Mutational analysis of a minibinder against an Agreia Hsp90 activator homologue domain

The target is the Activator of Hsp90 ATPase homologue 1/2-like C-terminal domain-containing protein from Agreia.

Target sequence: MADYSRPNTSAGWDVGVRQTVLGSRKAVWAFLVGEGLPLWLGKTTKLPLVKGAAYETDDDITGRVLSVQPGVDLRVSWRPGEWNHDSTLQLSLKEADGATTISFHQQKLTSRDERKMMLGRWKGVASDLEKALKRQAK

Starting sequence of the 79-residue minibinder: QIIARFGNAVLYRDSPDTVDLKYHEVDPKGIEVDLFRRYDLSPETVERLVRGLTPEEAEEFREEAEEFREEVEEFRTDQ

Predicted starting complex, target first:
């Protein structure tokens, strides 16, 4: 009763965006952690796929690799320079029926406004990735 | 462990001491959107919620679910 009378004061705000693209899980993974990095992570040309490795992008995003399952799952901390907190960003791939579902899930957001901003970003990323992967397949 | 549904949102027990309110939508382009609000509570509180929401509790969660819906709609119109 009292400890939940304010449900919107609880611990977490999360957002997820998923889409399915044509292509194998291996091909989509190779793009996302290579040439495609600037489309979703931040302006950078490489990301060390080693747990604990730090990264920083040219557009002032910093973080560390939290876990890696090659071709399947990548978790990083993800913090734009204007934020006073880290977030957790998880990229996951699942292949079925000749297509791959790309999932972005972000946790540890601190407000509805931050979540709304990130929803917009990940929807834009999804659109950009679909275009890039379709062009690459041709 | 579904506790209640509010349109496109579902309140459910995620663990013995947490419940989540999850909103799910597929947009016309086929992009799936999930919004979550996690509530860290006590096992006693979670067990009580699972047994049933009071009308006041249901209204509070319904209002939160509507804010999720508005959040998704504002994003689309602000693009």
């Amino acid at each position: 009763m009292a400890d939940y009378s304010r449900p919107n004061t609880s611990a977490g705000w999360d957002v997820g965006v998923r889409q399915t693209v044509l292509g194998s899980r291996k091909a989509v993974w190779a793009f996302l952690v290579g040439e495609g990095l600037p489309l979703w992570l931040g302006k950078t040309t490489k990301l060390p796929l080693v747990k604990g490795a730090a990264y920083e992008t040219d557009d002032d995003i910093t973080g560390r690799v939290l876990s890696v399952q090659p071709g399947v799952d990548l978790r990083v901390s993800w913090r734009p320079g204007e934020w006073n907190h880290d977030s957790t960003l998880q990229l996951s791939l699942k292949e079925a029926d000749g297509a791959t579902t790309i999932s972005f899930h972000q946790q540890k957001l601190t407000s509805r406004d931050e979540r709304k901003m990130m929803l917009g970003r990940w929807k834009g990323v999804a659109s950009d990735l679909e275009k890039a992967l379709k062009r690459q397949a041709k | 462990q579904i506790i209640a549904r509010f349109g496109n949102a579902v309140l459910y027990r995620d663990s013995p001491d947490t419940v989540d309110l999850k909103y799910h939508e597929v947009d016309p382009k086929g992009i799936e959107v999930d919004l979550f609000r996690r509530y860290d509570l006590s096992p006693e509180t979670v067990e009580r919620l699972v047994r049933g929401l009071t009308p006041e509790e249901a209204e509070e969660f319904r209002e939160e679910a509507e804010e999720f819906r508005e959040e998704v709609e504002e994003f689309r119109t602000d693009q």

All structures and effects described here are predictions from a model, and none has been checked by experiment.

The first variant combines V33→A and E71→R. In the starting design, V33 on binder strand 4 rests against target L119 and K123, while E71 on binder helix 2 lies against target R112 and forms a salt bridge with target R115. The variant is predicted to bind much more weakly, so the starting sequence remains the working design. No reliable bound arrangement emerges, leaving the new contacts unknown. Lost hydrophobic packing and a positive charge placed beside target arginines are both plausible causes, but their effects cannot be separated.

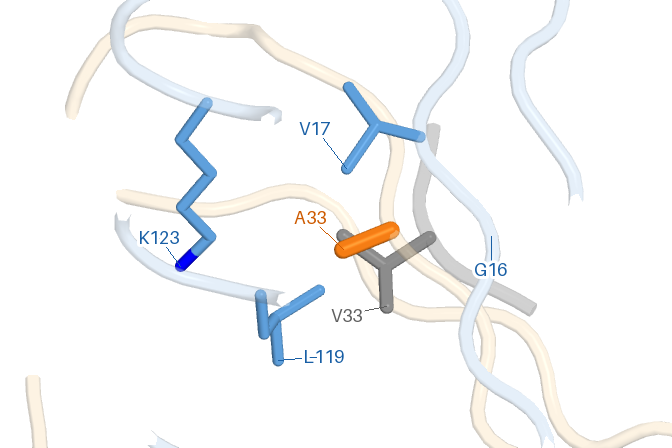
The V33→A site with target G16, V17, L119 and K123, showing the old side chain in gray, the new one in orange and the target residues in blue. In every panel, a dashed line is a polar contact in that particular model; the text counts only contacts that most of the models share.

The mutation R37→T replaces a strand 4 arginine that leans on target W13 and sits close to the like charge of target R112. Predicted binding is about the same, and the mutation is not kept. The threonine only grazes target G12, W13 and R115. Relief of charge repulsion may offset the lost packing, or the side chain may contribute little in the first place.

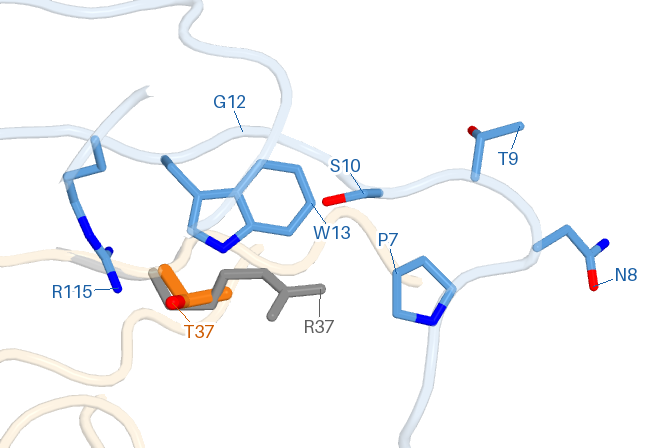
The R37→T site, with target G12, W13, R115 and the stretch from P7 to S10.

On binder helix 1, R48→V changes a residue that hydrogen bonds to Y4 in a target loop. This variant is predicted to bind about as tightly as the working design, which stays unchanged. The valine makes no lasting contact with the target, suggesting that the hydrogen bond is dispensable.

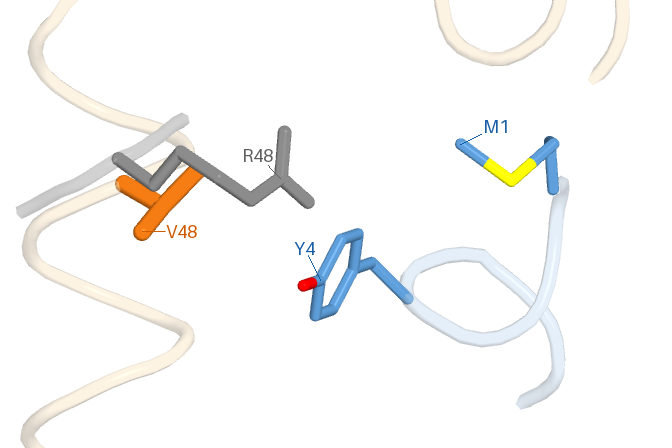
The R48→V site, with target M1 and Y4.

The next variant alters neighbors on binder helix 2, E67→N and F68→L. The glutamate lies along target R112 and forms a salt bridge with it, and the phenylalanine presses against target R115. The pair is predicted to weaken binding and is set aside. Both new side chains make only glancing contact with their respective arginines. Elsewhere, binder L35 loses its packing with target V15 and binder R38 its backbone hydrogen bond with target G12, although other contacts appear, including a hydrogen bond from binder H24 to target R18. A looser hold on the target helix is a likely explanation, though neither mutation can be singled out.

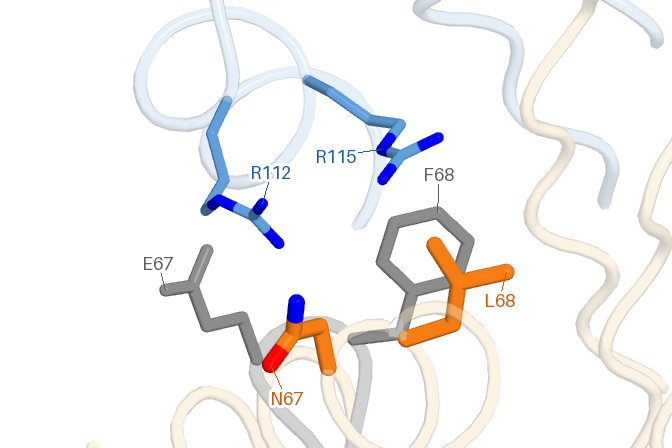
The E67→N and F68→L sites, with target R112 and R115.

On strand 4, F36→R replaces a phenylalanine that rests on target D14 and uses its backbone to hydrogen bond with the D14 backbone and with target R115. The variant is predicted to bind more tightly and becomes the working design. The arginine preserves these contacts and adds a salt bridge to D14. Its long aliphatic stem can supply packing while its charged tip complements the aspartate, which probably accounts for the gain.

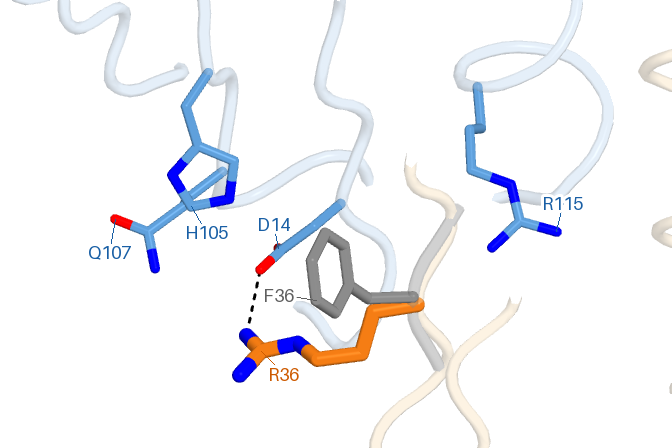
The F36→R site, with target D14, H105, Q107 and R115.

At the same position, R36→Y exchanges the arginine paired with target D14 for an aromatic residue bearing a hydroxyl group. Binding is predicted to be weaker, and the binder keeps R36. The tyrosine maintains the backbone hydrogen bonds and the packing against D14, and it also reaches target H105, but it cannot form the salt bridge. Extra contact with the histidine appears to be a poor substitute for charge pairing.

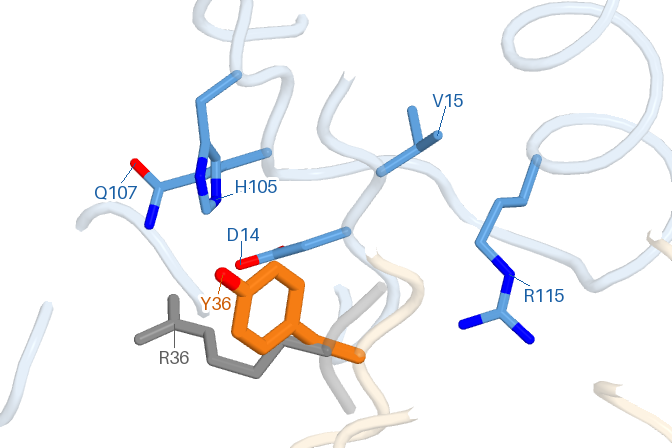
The R36→Y site, with target D14, V15, H105, Q107 and R115.

Another variant couples R36→Y with D40→I. In the working design, binder R36 pairs with target D14, while binder D40, farther along strand 4, only brushes target R6 and N8. This combination is predicted to bind much more weakly and is discarded. The tyrosine again contacts target D14 and H105, and the isoleucine settles against target S10 with a hydrogen bond between their backbones. Binder R38 gains a salt bridge to target D14, but binder E64 loses its bridge to target R112 and binder F75 its contact with target K116. The drop exceeds that of R36→Y alone, which suggests that D40→I adds a cost in this setting, perhaps by shifting how helix 2 meets the target.

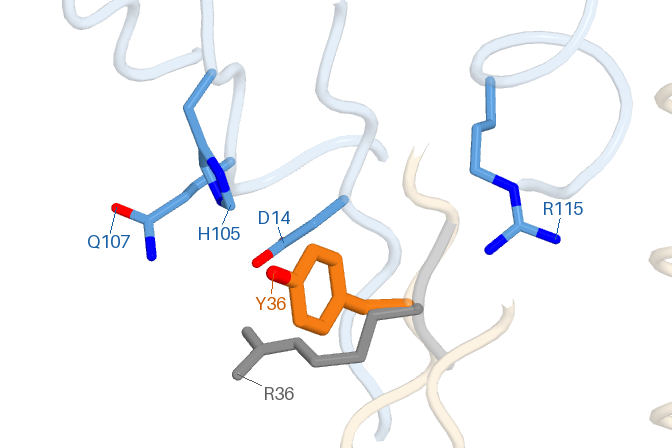
The R36→Y site in the variant that also carries D40→I, with target D14, H105, Q107 and R115.

R36→Y is next combined with D78→E, so that the change to the partner of target D14 comes with one to a binder loop residue that has no persistent target contact. The variant is predicted to bind more weakly, and neither mutation is retained. The new glutamate likewise finds no stable partner, and the tyrosine touches target D14 and H105 as before. Since the outcome resembles that of R36→Y alone, the missing salt bridge is the simplest explanation.

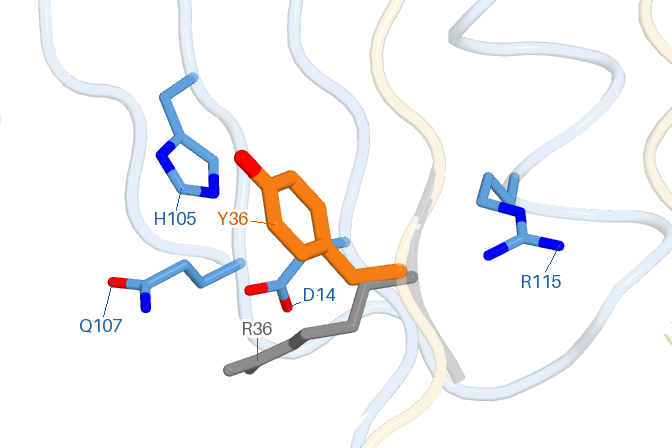
The R36→Y site in the variant that also carries D78→E, with target D14, H105, Q107 and R115.

The mutations E32→A and D40→T are made together on strand 4. Binder E32 engages target R18 through backbone hydrogen bonding, packing and a salt bridge, whereas binder D40 has only marginal contact with target R6 and N8. Predicted binding is essentially unchanged, and the working design stands. The alanine keeps the backbone bond and packing with R18 but gives up the salt bridge. The threonine lies against target S10 and hydrogen bonds to its backbone. A gain at one site may balance a loss at the other, or both changes may be nearly neutral.

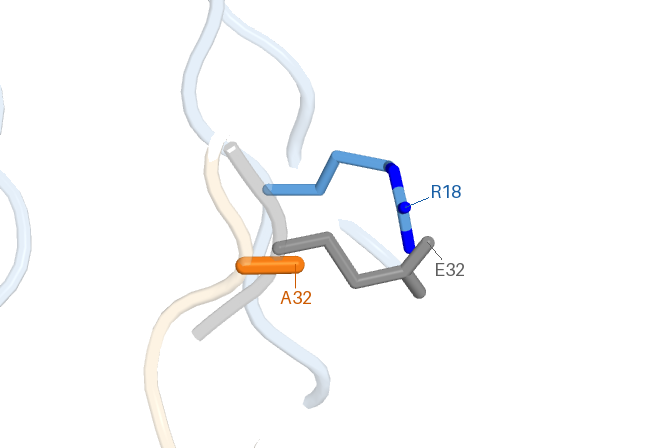
The E32→A site, with target R18.

The mutation L35→F enlarges a strand 4 side chain that nestles against V15 on the target strand and R115 on the target helix. The resulting variant is predicted to bind more weakly and is not adopted. The ring keeps both contacts and extends to target L119, but the backbone of binder R36 loses its hydrogen bond to R115, and binder E71 shifts its packing from target R112 to K116. The bulkier residue may crowd R115 and disturb the surrounding interactions.

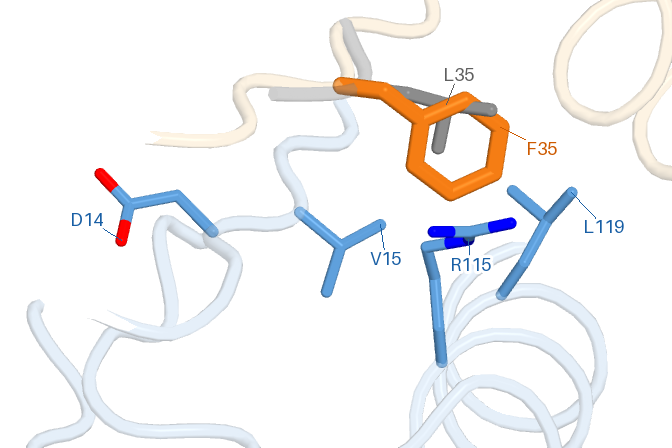
The L35→F site, with target D14, V15, R115 and L119.

L35→A instead shortens the leucine that contacts target V15 and R115. Much weaker binding is predicted, so the leucine stays. The alanine scarcely reaches target D14, V15 and R115. The hydrogen bond from the binder R36 backbone to R115 is again absent, and binder E71 loses both its packing and its salt bridge with target R112. Alanine probably leaves a gap in the interface, and together with the phenylalanine result this points to a site that suits a medium-sized hydrophobic side chain.

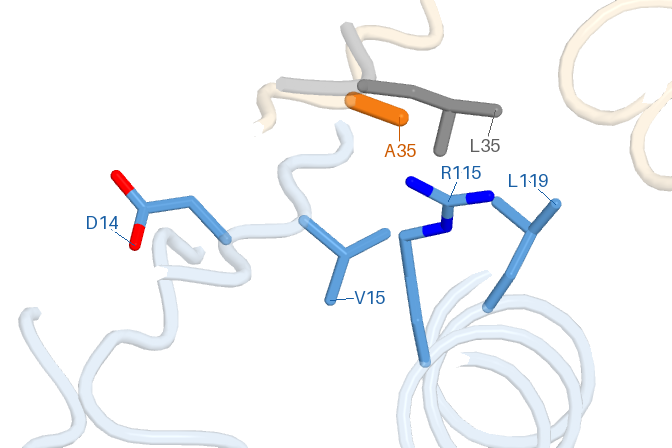
The L35→A site, with target D14, V15, R115 and L119.

The single mutation E32→L puts a hydrophobic residue in place of the strand 4 glutamate that pairs with target R18. This variant is predicted to bind much more weakly and is dropped. The leucine retains the backbone hydrogen bond and packing with R18, without the salt bridge. Lost charge pairing may contribute, but alanine gives up the same bridge with no net penalty when accompanied by D40→T. Either that threonine compensates or leucine carries a cost of its own, and the contacts do not settle which.

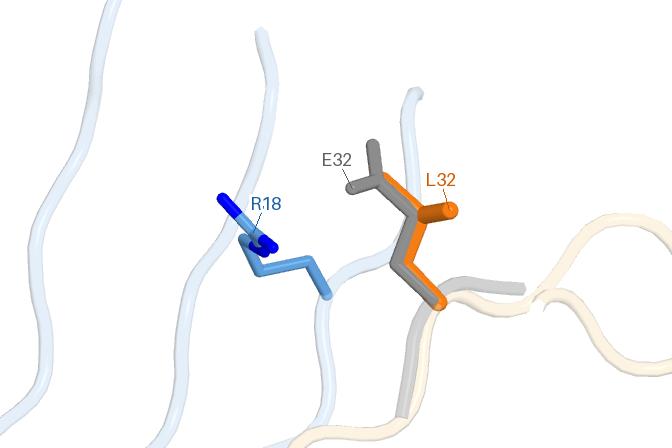
The E32→L site, with target R18.

In the loop after binder helix 2, R76→Y changes a residue that only skims target K123. The variant is predicted to bind more weakly, and the arginine is retained. The tyrosine holds no consistent contact with the target. Binder D27 loses its salt bridge to K123, and binder Y39 and L41 lose contact with target Y4, with Y39 meeting target P7 instead. The effect may therefore be indirect, as the contacts at position 76 itself do not explain it.

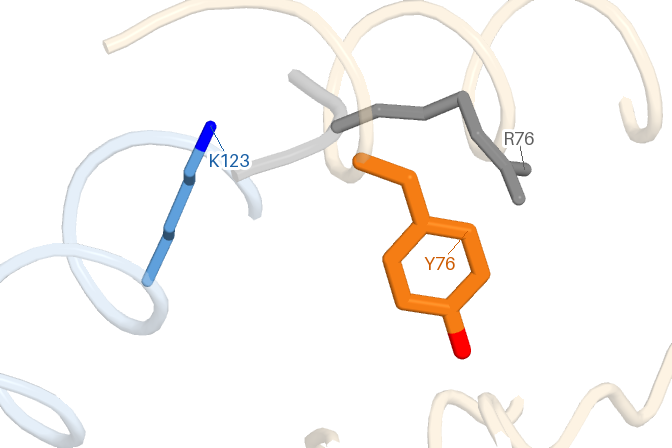
The R76→Y site, with target K123.

The next variant pairs R36→F, which returns the partner of target D14 to its starting identity, with T77→E, at a binder loop position in faint contact with target K123. It is predicted to bind much more weakly than the working design and is not carried forward. The phenylalanine keeps the backbone hydrogen bonds and rests on target D14 and H105 with no salt bridge, while the glutamate has no regular partner. The result is consistent with a preference for arginine at position 36, although T77→E may share responsibility.

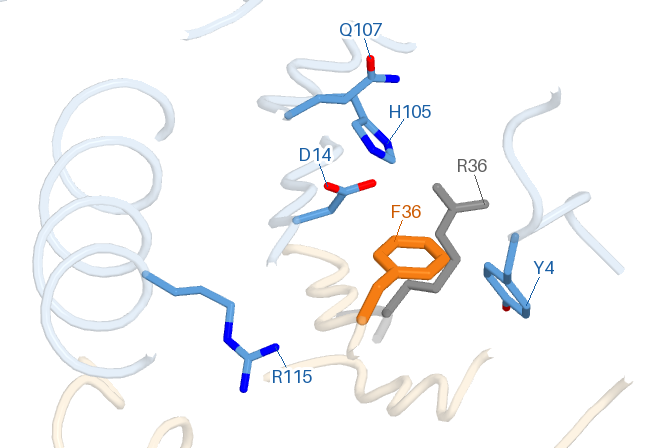
The R36→F site, with target Y4, D14, H105, Q107 and R115.

On binder helix 2, E56→Q removes the charge from a residue with no sustained target contact. There is no appreciable change in predicted binding, and the glutamate stays. The glutamine lightly touches target M1, and binder E64 loses its salt bridge to target R112. Position 56 appears peripheral, and that particular bridge does not seem essential by itself.

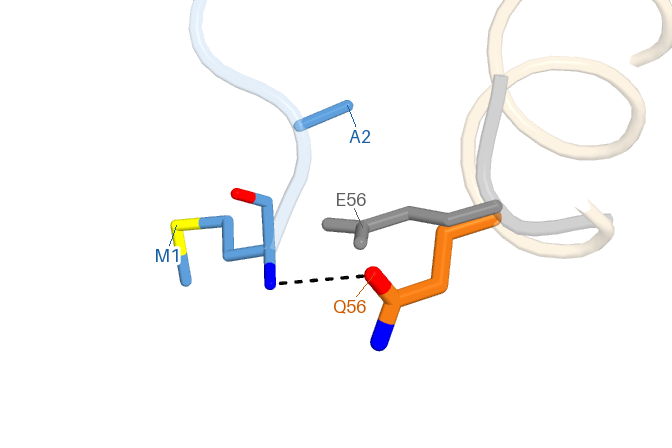
The E56→Q site, with target M1 and A2.

The mutations T18→H and F68→M are introduced together. T18, on binder strand 3, does not stably engage the target, while F68, on binder helix 2, lies against target R115. The variant is predicted to bind more tightly, and both mutations enter the working design. The histidine also lacks a stable target contact, and the methionine maintains the packing against R115. Binder E64 gains a salt bridge to R115, and binder E71 gains contact with target K116. A flexible methionine may let helix 2 seat more favorably, but neither mutation is tested alone, and an indirect contribution from the histidine remains possible.

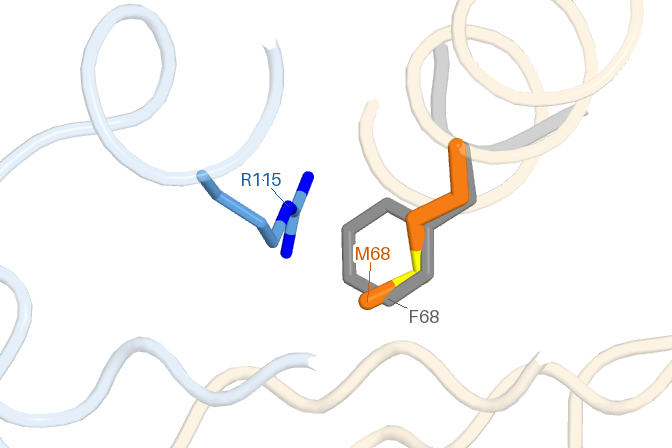
The F68→M site, with target R115.

D40→I is then made on its own in the updated working design, where this strand 4 aspartate hydrogen bonds to target T9. The variant is predicted to bind about equally well and is not adopted. The isoleucine loses the hydrogen bond and just grazes target N8, so the bond seems to add little. The steep decline seen with R36→Y and D40→I together therefore probably depends on the surrounding sequence.

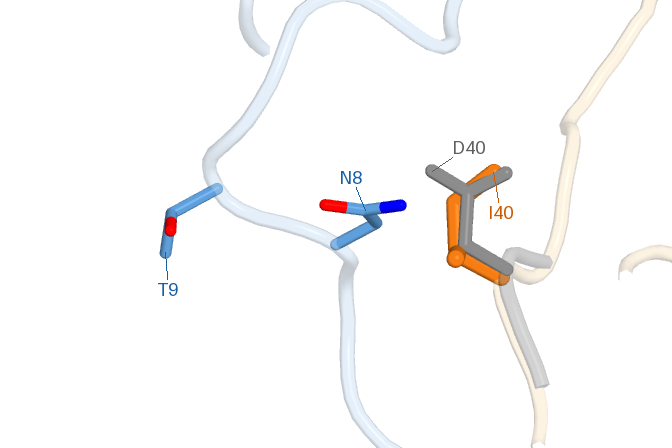
The D40→I site, with target N8 and T9.

The best design overall carries F36→R, T18→H and F68→M. It is predicted to bind much more tightly than the starting design, and its interface is modelled with confidence.

Final sequence: QIIARFGNAVLYRDSPDHVDLKYHEVDPKGIEVDLRRRYDLSPETVERLVRGLTPEEAEEFREEAEEMREEVEEFRTDQ

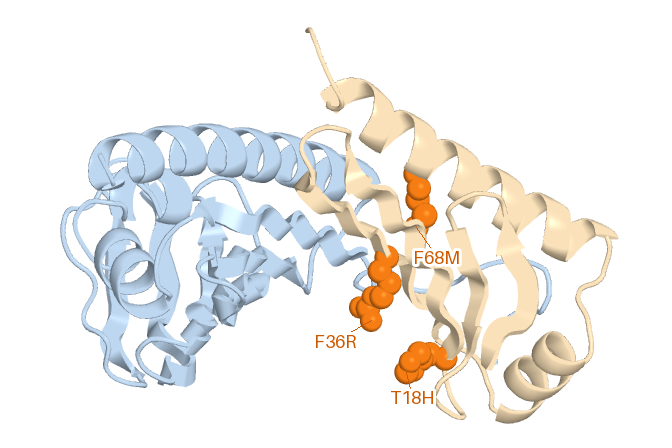
The whole final complex, with the target in pale blue, the binder in pale orange and the side chains introduced by T18→H, F36→R and F68→M as orange spheres.

Taken together, the predictions favor a binder that pairs a strand with the target, using the backbones of binder positions 32, 34, 36 and 38 to hydrogen bond with target R18, G16, D14 and G12, respectively. Along this strand, the clearest preferences are for arginine at 36, opposite the acidic target D14, and for a leucine-sized hydrophobic residue at 35, against target V15 and R115. Acidic residues at binder 32 and 34 complement target R18, and binder V33 covers target L119, although the individual need for these side chains is less firmly established.

Against the basic target helix, the favored design presents an acidic face, with binder E64, E67, E71 and E74 around target R112, R115 and K116, and binder D27 paired with target K123. Nonpolar packing comes from binder M68, favored in combination with binder H18, on target R115, and from binder F75 on target K116, L119 and G120. Binder positions 37, 40, 48 and 56 tolerate the single mutations tried. The predictions argue against aromatic residues at 36, much larger or smaller residues at 35, leucine at 32 and tyrosine at 76. They also disfavor shrinking V33 while reversing the charge of E71, and shortening the side chains at binder positions 67 and 68 together.